Student: What is the target, and where is its site?

Tutor: It is a bacterial RNA 2',3'-cyclic phosphodiesterase. The site spans strands and loops, mixing basic side chains with aromatic and aliphatic patches.

Student: Here is the target sequence: MRIFIAIELDKEIKKALSKIQDELKTTLVDVKWVEPENIHLTLKFLGEVEENKITKISQILKALSSQSEPFTIALCELGAFPNFKYPQVVWIGVSEGKTEFLKLAELIEDSLAQLKFPKEKRGVSAHFTLGRFRSNKNTDALSEKLNTIQVPRLKQKIKSISLFKSTLTPKGPLYEKISEKSLQGKC

And the starting 65-residue minibinder: MDFRNFNKKQQELFKGLSEEEQELGFDLIFEASNGYGLEYLAKFKDAKEFKKYLEKEFKKLDKKQ

Predicted structure:
């Protein structure tokens, strides 16, 4: 089964991101938009994993989450990677909790390396992808729109991390939560 | 589809895929590394292997086409 580790977003934040996607759609960019219910913050993609390893992965996640402190993230600016002329993704960033997120992602990388999961070469980014581009059609209009959209100052306390199974379908990915582990660290 | 950031091998993996199959391939890349997962394509030797992998995803859902 194909597995990843991620942080889920609250319904309020998903609704706000959906409204932002609706505004961006008015530019008629050639984008496959992420379904609001599927927007999440990926900590690590594991790829194809044998079912007999799921219990061990879950035990490792419980151990590291028990030592990791809850933290707050805040939404900030919209952007596009790698640039606005020929973008691949449109995203929204975080202004708070980025350091804590990156530390948690590194801990996951280090802990799962003992199960021979490869470490991410590029590192992880603290961004929520809103959509992926199919072409550069109308990207100038998008660039102008990104400068005018007001991102609401929404915050979410991150209290858990989750393990997901992914199945690709013609209608988009189907995500099923396997387990959720509370962040219970002290500082 | 925008293939500018794809090298020759990565573009060859998508060659001969239907539009629906290309969408599945891009969904996989997006999932693997938030749109920067081009290195994940290196696990596939050729377009035949990549297409076969995507077809397995169809079979798991018992989809009607």
């Amino acid at each position: 089964m194909r597995i990843f580790i991620a942080i889920e977003l609250d319904k309020e934040i998903k609704k706000a991101l959906s409204k932002i996607q609706d505004e961006l759609k008015t530019t008629l960019v050639d984008v496959k938009w992420v379904e609001p219910e599927n927007i999440h913050l990926t900590l690590k993609f594991l790829g194809e994993v044998e079912e007999n390893k799921i219990t061990k992965i879950s035990q490792i996640l419980k151990a590291l989450s028990s030592q990791s402190e809850p933290f707050t993230i805040a939404l900030c600016e919209l952007g596009a990677f790698p640039n606005f002329k020929y973008p691949q993704v449109v995203w929204i960033g975080v202004s708070e909790g980025k350091t804590e997120f990156l530390k948690l992602a590194e801990l996951i990388e280090d802990s799962l390396a003992q199960l021979k999961f490869p470490k991410e070469k590029r590192g992880v980014s603290a961004h929520f992808t809103l959509g992926r581009f199919r072409s550069n059609k109308n990207t100038d209009a998008l660039s102008e729109k990104l400068n005018t959209i007001q991102v609401p100052r929404l915050k979410q306390k991150i209290k858990s991390i989750s393990l997901f199974k992914s199945t690709l379908t013609p209608k988009g990915p189907l995500y099923e939560k396997i387990s959720e582990k509370s962040l219970q660290g002290k500082c | 589809m925008d293939f500018r950031n794809f090298n020759k091998k990565q573009q060859e993996l998508f060659k001969g895929l239907s539009e629906e199959e290309q969408e599945l391939g891009f969904d996989l890349i997006f999932e693997a590394s938030n749109g920067y997962g081009l290195e994940y394509l290196a696990k596939f030797k050729d377009a035949k292997e990549f297409k076969k992998y995507l077809e397995k995803e169809f079979k798991k859902l018992d989809k009607k086409q």

Tutor: All structures and binding effects here are computed and remain untested by experiment. Changed residues always belong to the binder, and the partners they touch to the target.

Student: Round one is Asp2→Asn/Ala32→Glu/Tyr36→His. Loop residue Asp2 makes a backbone hydrogen bond with Arg134, Ala32 in helix 2 rests on Phe45, and loop residue Tyr36 meets Phe81 and Arg122. Worth it?

Tutor: Probably not; binding is predicted to fall, so the start remains our baseline. No reliable pose emerges. Placing a charge against Phe45 may be costly, though the changes cannot be separated here.

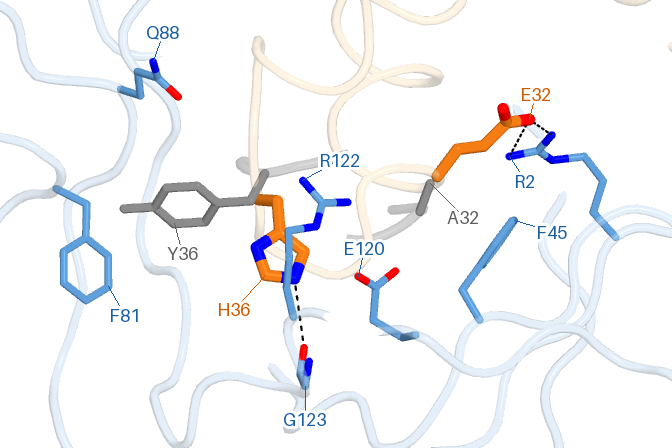
Tyr36→His and Ala32→Glu near target Phe45, Phe81 and Arg122, with old side chains gray, new ones orange and target residues blue. In every panel, a dashed line is a polar contact in that particular model; some don't hold up in repeat predictions, and the text doesn't count them.

Student: Does Asp27→Thr/Leu28→Tyr/Tyr40→Phe damage the interface? In helix 2, Asp27 forms salt bridges with Lys32 and Arg132, and Leu28 touches Arg2 and Leu168. Tyr40 in helix 3 lies against Phe45.

Tutor: Yes, binding likely suffers. The placement becomes uncertain. Threonine cannot supply those salt bridges, and tyrosine may crowd the leucine's space.

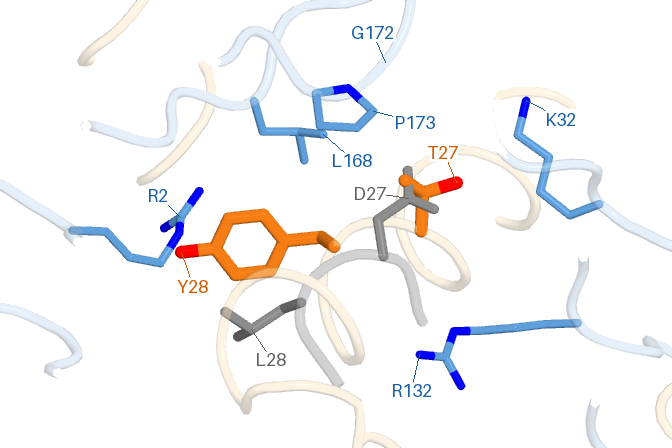
Asp27→Thr and Leu28→Tyr beside target Arg2, Lys32, Arg132 and Leu168.

Student: Briefly, how does Phe6→Leu/Glu23→Ile/Tyr36→Phe affect binding? Loop residue Phe6 grazes Gln88, Tyr36 meets Phe81 and Arg122, and Glu23 in helix 2 pairs with Lys32, Arg132 and Arg134.

Tutor: It is predicted to erode binding. The model cannot settle on a pose, plausibly because isoleucine offers that basic cluster no opposite charge.

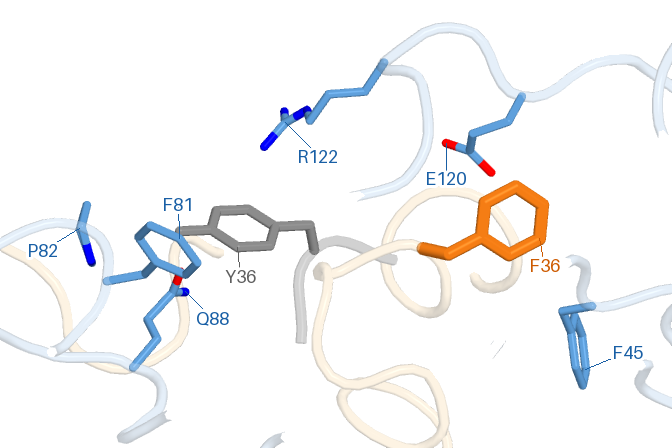
Tyr36→Phe, overlaid on the earlier pose, near target Phe81 and Arg122.

Student: What does Phe6→Lys/Glu57→Met do? Phe6 skims Gln88. Glu57 in helix 4 salt-bridges Arg2 and hydrogen-bonds to Leu168's backbone, while sitting near acidic Glu48.

Tutor: It weakens predicted binding. Met57 touches Arg2 and Leu168 without the polar bonds, Lys6 finds no steady partner, and the opening loop loses contacts with Arg134, Tyr86 and Gln88. Those losses may outweigh any relief from repulsion by Glu48.

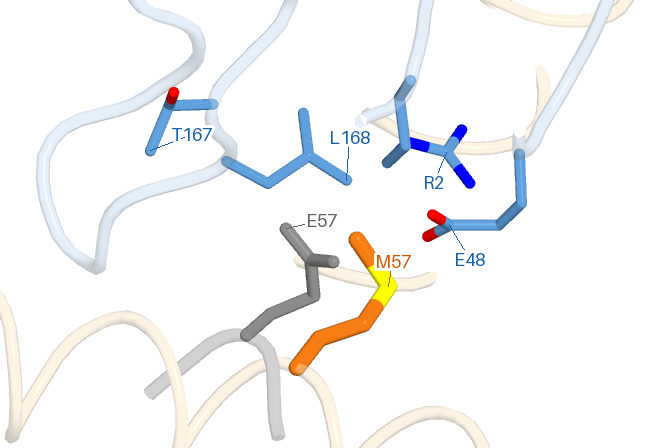
Glu57→Met among target Arg2, Glu48 and Leu168.

Student: Consider Asp2→Asn alone, where the backbone bonds to Arg134. Is it worthwhile?

Tutor: Probably, yes. A gain in binding is predicted, and this becomes the baseline. The backbone bond persists and binder Asn5 stops packing against Gln88, so the contacts don't explain the gain. It does suggest that round one's trouble came from the other changes.

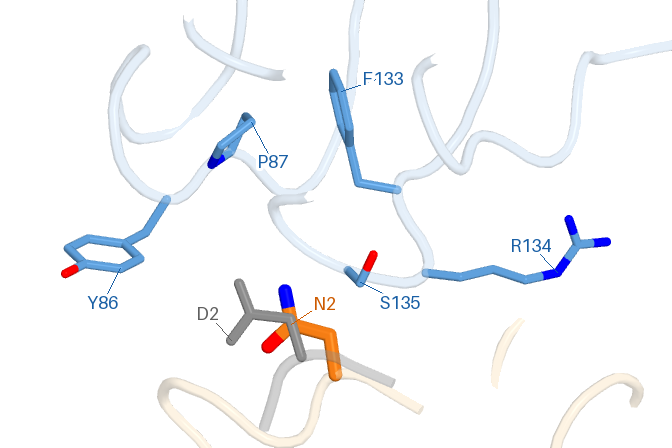
Asp2→Asn beside target Phe133, Arg134 and Ser135.

Student: Would Glu23→Pro/Leu24→Ala harm the interface? Glu23 now pairs with Arg132 and Arg134, and neighboring Leu24 covers Leu168 and Thr169.

Tutor: Yes, binding likely suffers badly. No dependable pose is found. Proline removes the charge and may distort helix 2, while alanine offers less nonpolar surface.

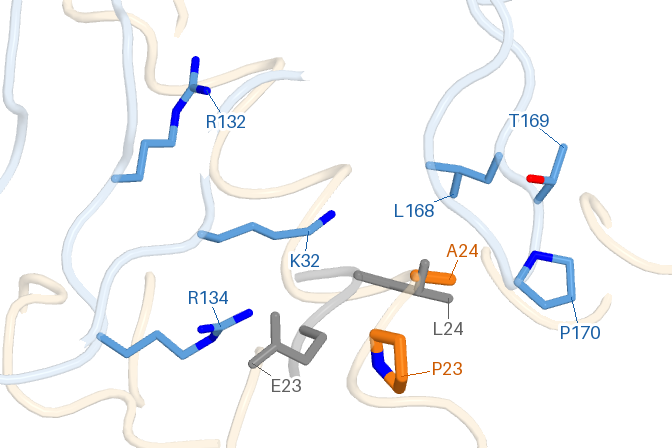
Glu23→Pro and Leu24→Ala near target Arg132, Arg134, Leu168 and Thr169.

Student: Explain the effect of Leu28→Lys/Ala32→Gly/Tyr53→Arg. Leu28 contacts Arg2 and Leu168, Ala32 contacts Phe45, and Tyr53 in helix 4 hydrogen-bonds to Arg2 and Glu48.

Tutor: It sharply erodes expected binding, leaving the pose unresolved. New positive charges near the target's Arg2 could be repelled, and glycine may loosen the helix.

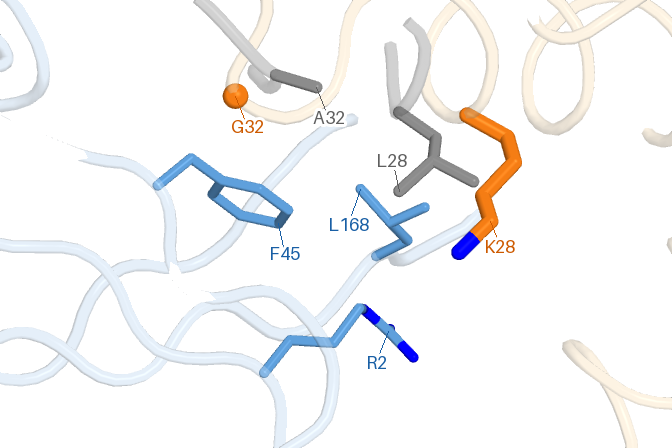
Leu28→Lys and Ala32→Gly near target Arg2, Phe45 and Leu168.

Student: What about Arg4→Met/Ala32→Phe? Arg4, in the opening loop, leans on Tyr86, and Ala32 on Phe45.

Tutor: Predicted binding weakens. Both replacements keep their partners, but binder Leu24, Glu31 and Tyr40 lose packing against Thr169, Arg2 and Gly47, respectively. The bulky ring may nudge the helices out of position.

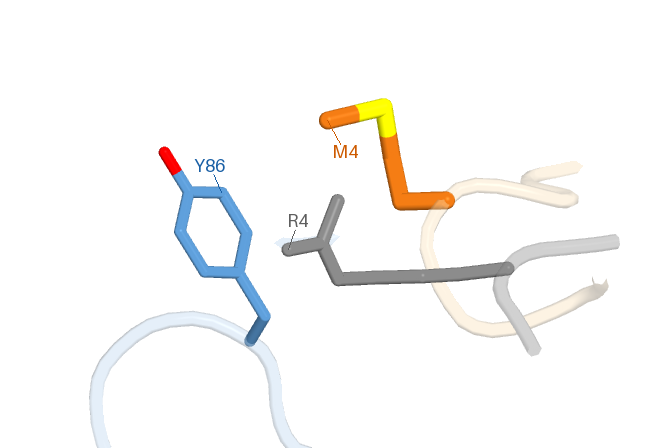
Arg4→Met against target Tyr86.

Student: Is Glu23→Tyr/Leu28→Glu worth making? Glu23 holds Arg132 and Arg134, while Leu28 sits against Arg2 and Leu168.

Tutor: Probably not; a steep fall in binding is predicted, with no trustworthy pose. Tyrosine gives up the salt bridges, and glutamate may suit Leu168 poorly despite the nearby Arg2.

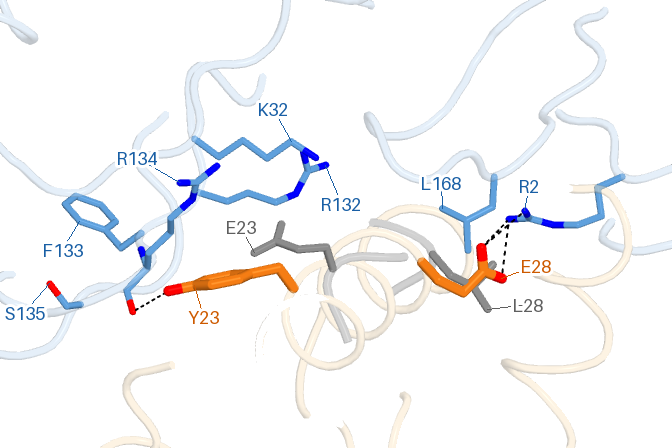
Glu23→Tyr and Leu28→Glu near target Arg2, Arg132, Arg134 and Leu168.

Student: Does Arg4→Leu/Glu31→Arg hurt? Arg4 touches Tyr86. Glu31 in helix 2 salt-bridges Arg2, hydrogen-bonds to Ser166 and lies against Phe45.

Tutor: Yes, binding likely drops greatly. The binder's position becomes doubtful. Reversing the charge facing Arg2 is the natural suspect, though it is not tried alone.

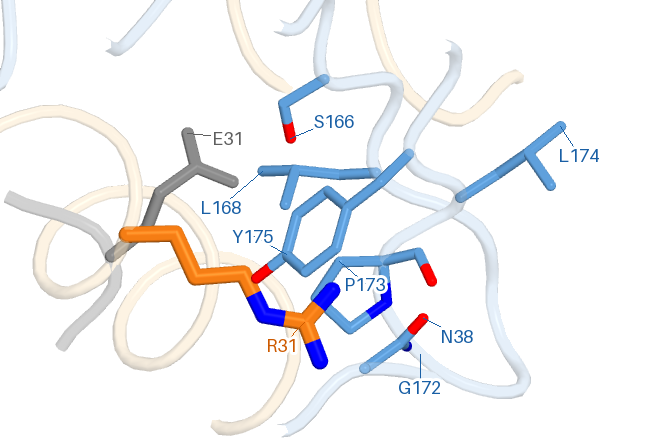
Glu31→Arg, overlaid on the earlier pose, near target Ser166, Leu168 and Tyr175.

Student: How does Leu24→Met/Phe30→Gln/Phe58→Met change binding? Leu24 covers Leu168 and Thr169, Phe30 in helix 2 meets Gln88, Val89 and Arg132, and Phe58 in helix 4 touches Pro170.

Tutor: It boosts predicted binding, giving a new baseline. Met24 keeps the leucine's partners and also reaches Pro170, Met58 stays on Pro170, and Gln30 switches to Thr129. Flexible methionines may fit that loop better, and glutamine may suit a polar neighbor, but the credit belongs to the set.

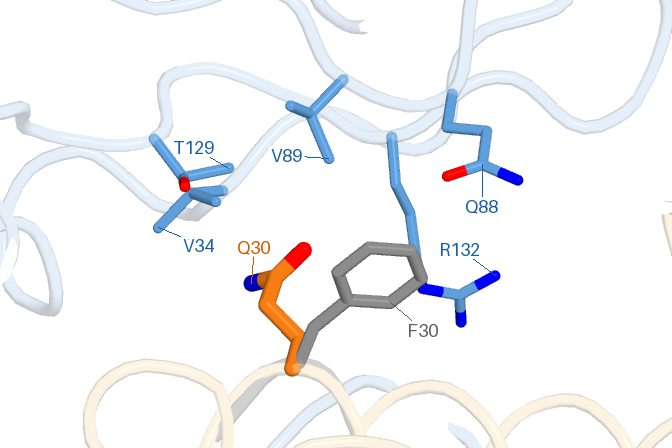
Phe30→Gln among target Gln88, Val89, Thr129 and Arg132.

Student: What does Glu20→Asp/Tyr36→Glu do? Glu20 in helix 2 rests on Pro170, and Tyr36 now only brushes Arg122.

Tutor: Nothing notable; predicted binding holds about steady, and the baseline stays. Asp20 still meets Pro170, while Glu36 touches Phe81 and salt-bridges Arg122. Either both changes matter little or their effects cancel.

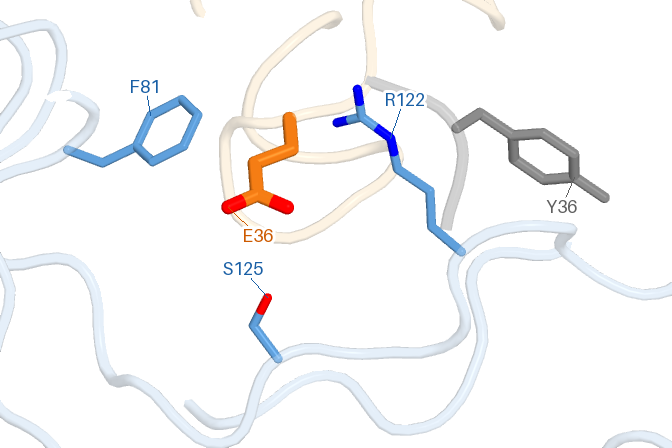
Tyr36→Glu, with the old binder overlaid on the new pose, near target Phe81, Arg122 and Ser125.

Student: Then is Glu20→Asp worthwhile by itself, at that Pro170 contact?

Tutor: Probably not; binding is predicted to fall sharply. Asp20 keeps the contact and binder Phe26 gains one with Arg134, so the contacts leave the drop unexplained. By comparison, Glu36 seems to compensate in the previous round, perhaps through its salt bridge.

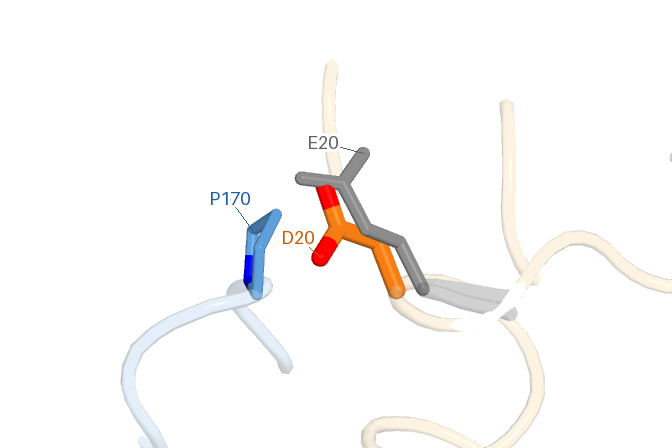
Glu20→Asp beside target Pro170.

Student: Could Asp27→Met/Tyr40→Thr/Met58→Val damage the interface? Asp27 pairs with Lys32 and Arg132 and touches Pro173, Tyr40 covers Phe45 and Gly47, and Met58 meets Pro170.

Tutor: Yes, binding likely suffers heavily. No convincing pose remains. Losing the acid while shortening both packing side chains probably undermines several parts of the interface.

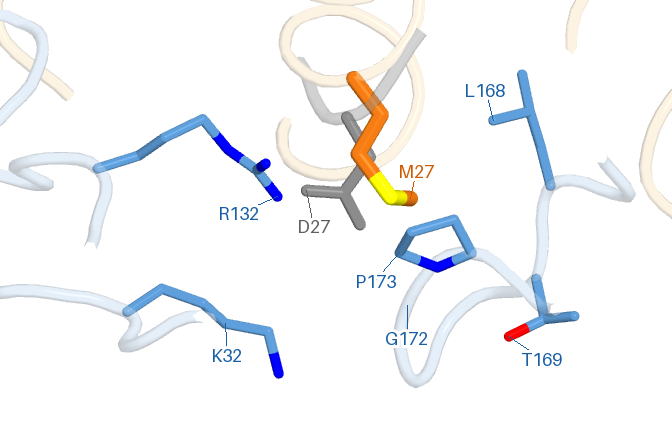
Asp27→Met near target Lys32, Arg132 and Pro173.

Student: Explain how Glu20→Asp/Leu61→Gly changes binding. Glu20 touches Pro170, and Leu61, late in helix 4, touches Thr169.

Tutor: It is expected to boost binding, and both changes enter the baseline. Asp20 stays on Pro170, and Gly61 only skims Thr167, Thr169 and Leu174. Binder Lys60 leaves Thr167, while Lys64 reaches Glu176. Since Asp20 alone fares poorly, glycine appears to make the difference, perhaps by letting the helix end settle differently.

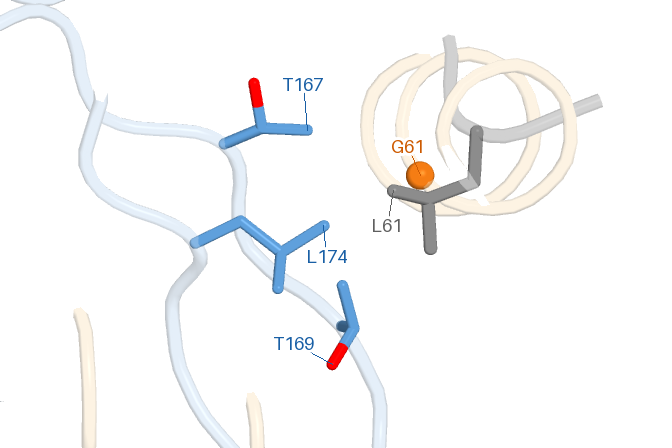
Leu61→Gly near target Thr167, Thr169 and Leu174.

Student: What does Asp27→Arg/Gly35→Arg do? Asp27 still pairs with Lys32 and Arg132, and loop residue Gly35 grazes Gln88.

Tutor: It greatly weakens predicted binding, and the pose is uncertain. Arg27 would face like charges, and replacing glycine may strain the loop.

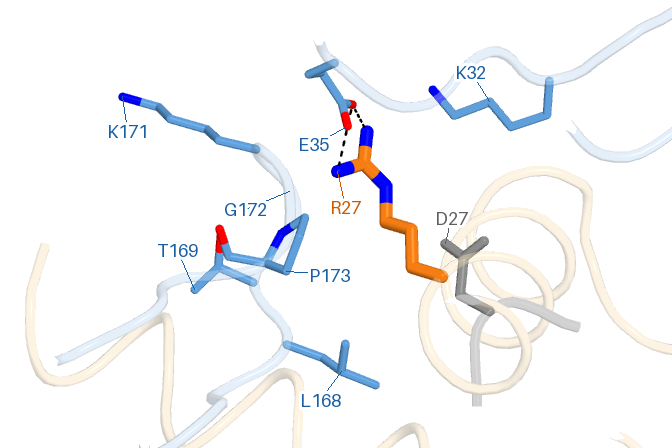
Asp27→Arg near target Lys32, Lys171 and Pro173.

Student: Which design comes out best overall?

Tutor: The one carrying Asp2→Asn/Glu20→Asp/Leu24→Met/Phe30→Gln/Phe58→Met/Leu61→Gly. It has a confidently modeled interface and is predicted to bind far better than the start.

Its sequence is: MNFRNFNKKQQELFKGLSEDEQEMGFDLIQEASNGYGLEYLAKFKDAKEFKKYLEKEMKKGDKKQ

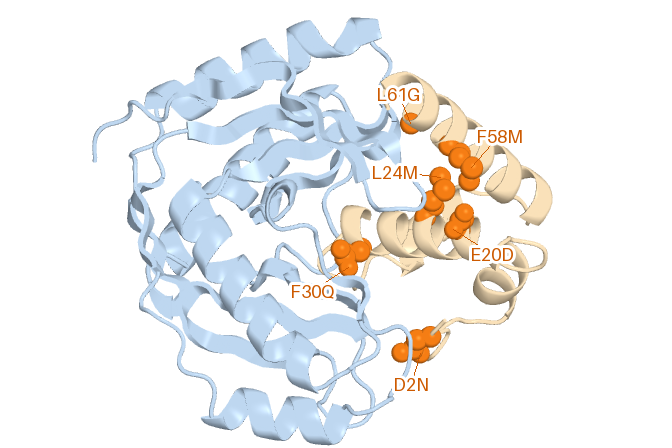
The final complex, with the target pale blue, the binder pale orange and side chains that differ from the start as orange spheres.

Student: So what does this target want from a binder?

Tutor: The predictions favor acids facing its basic residues: binder Glu23 and Asp27 toward the Lys32, Arg132 and Arg134 cluster, Glu31 and Glu57 toward Arg2, and Glu39 toward Arg122.

They also favor fitted nonpolar packing, with binder Met24, Leu28 and Met58 along the target's Leu168 to Pro170 stretch, and small Ala32 and aromatic Tyr40 against Phe45. Binder Tyr53 adds hydrogen bonds to Arg2 and Glu48, Gln30 meets Thr129, and Asn2 holds Arg134 through its backbone. Gly61 accompanies a salt bridge from binder Lys64 to Glu176.

They argue against neutralizing or reversing the acids at 23, 27, 31 and 57, putting charge or extra bulk at 28 or 32, and introducing proline into helix 2, though that evidence comes from combined changes. Asp20 is best avoided on its own, since the predictions favor it only together with Gly61.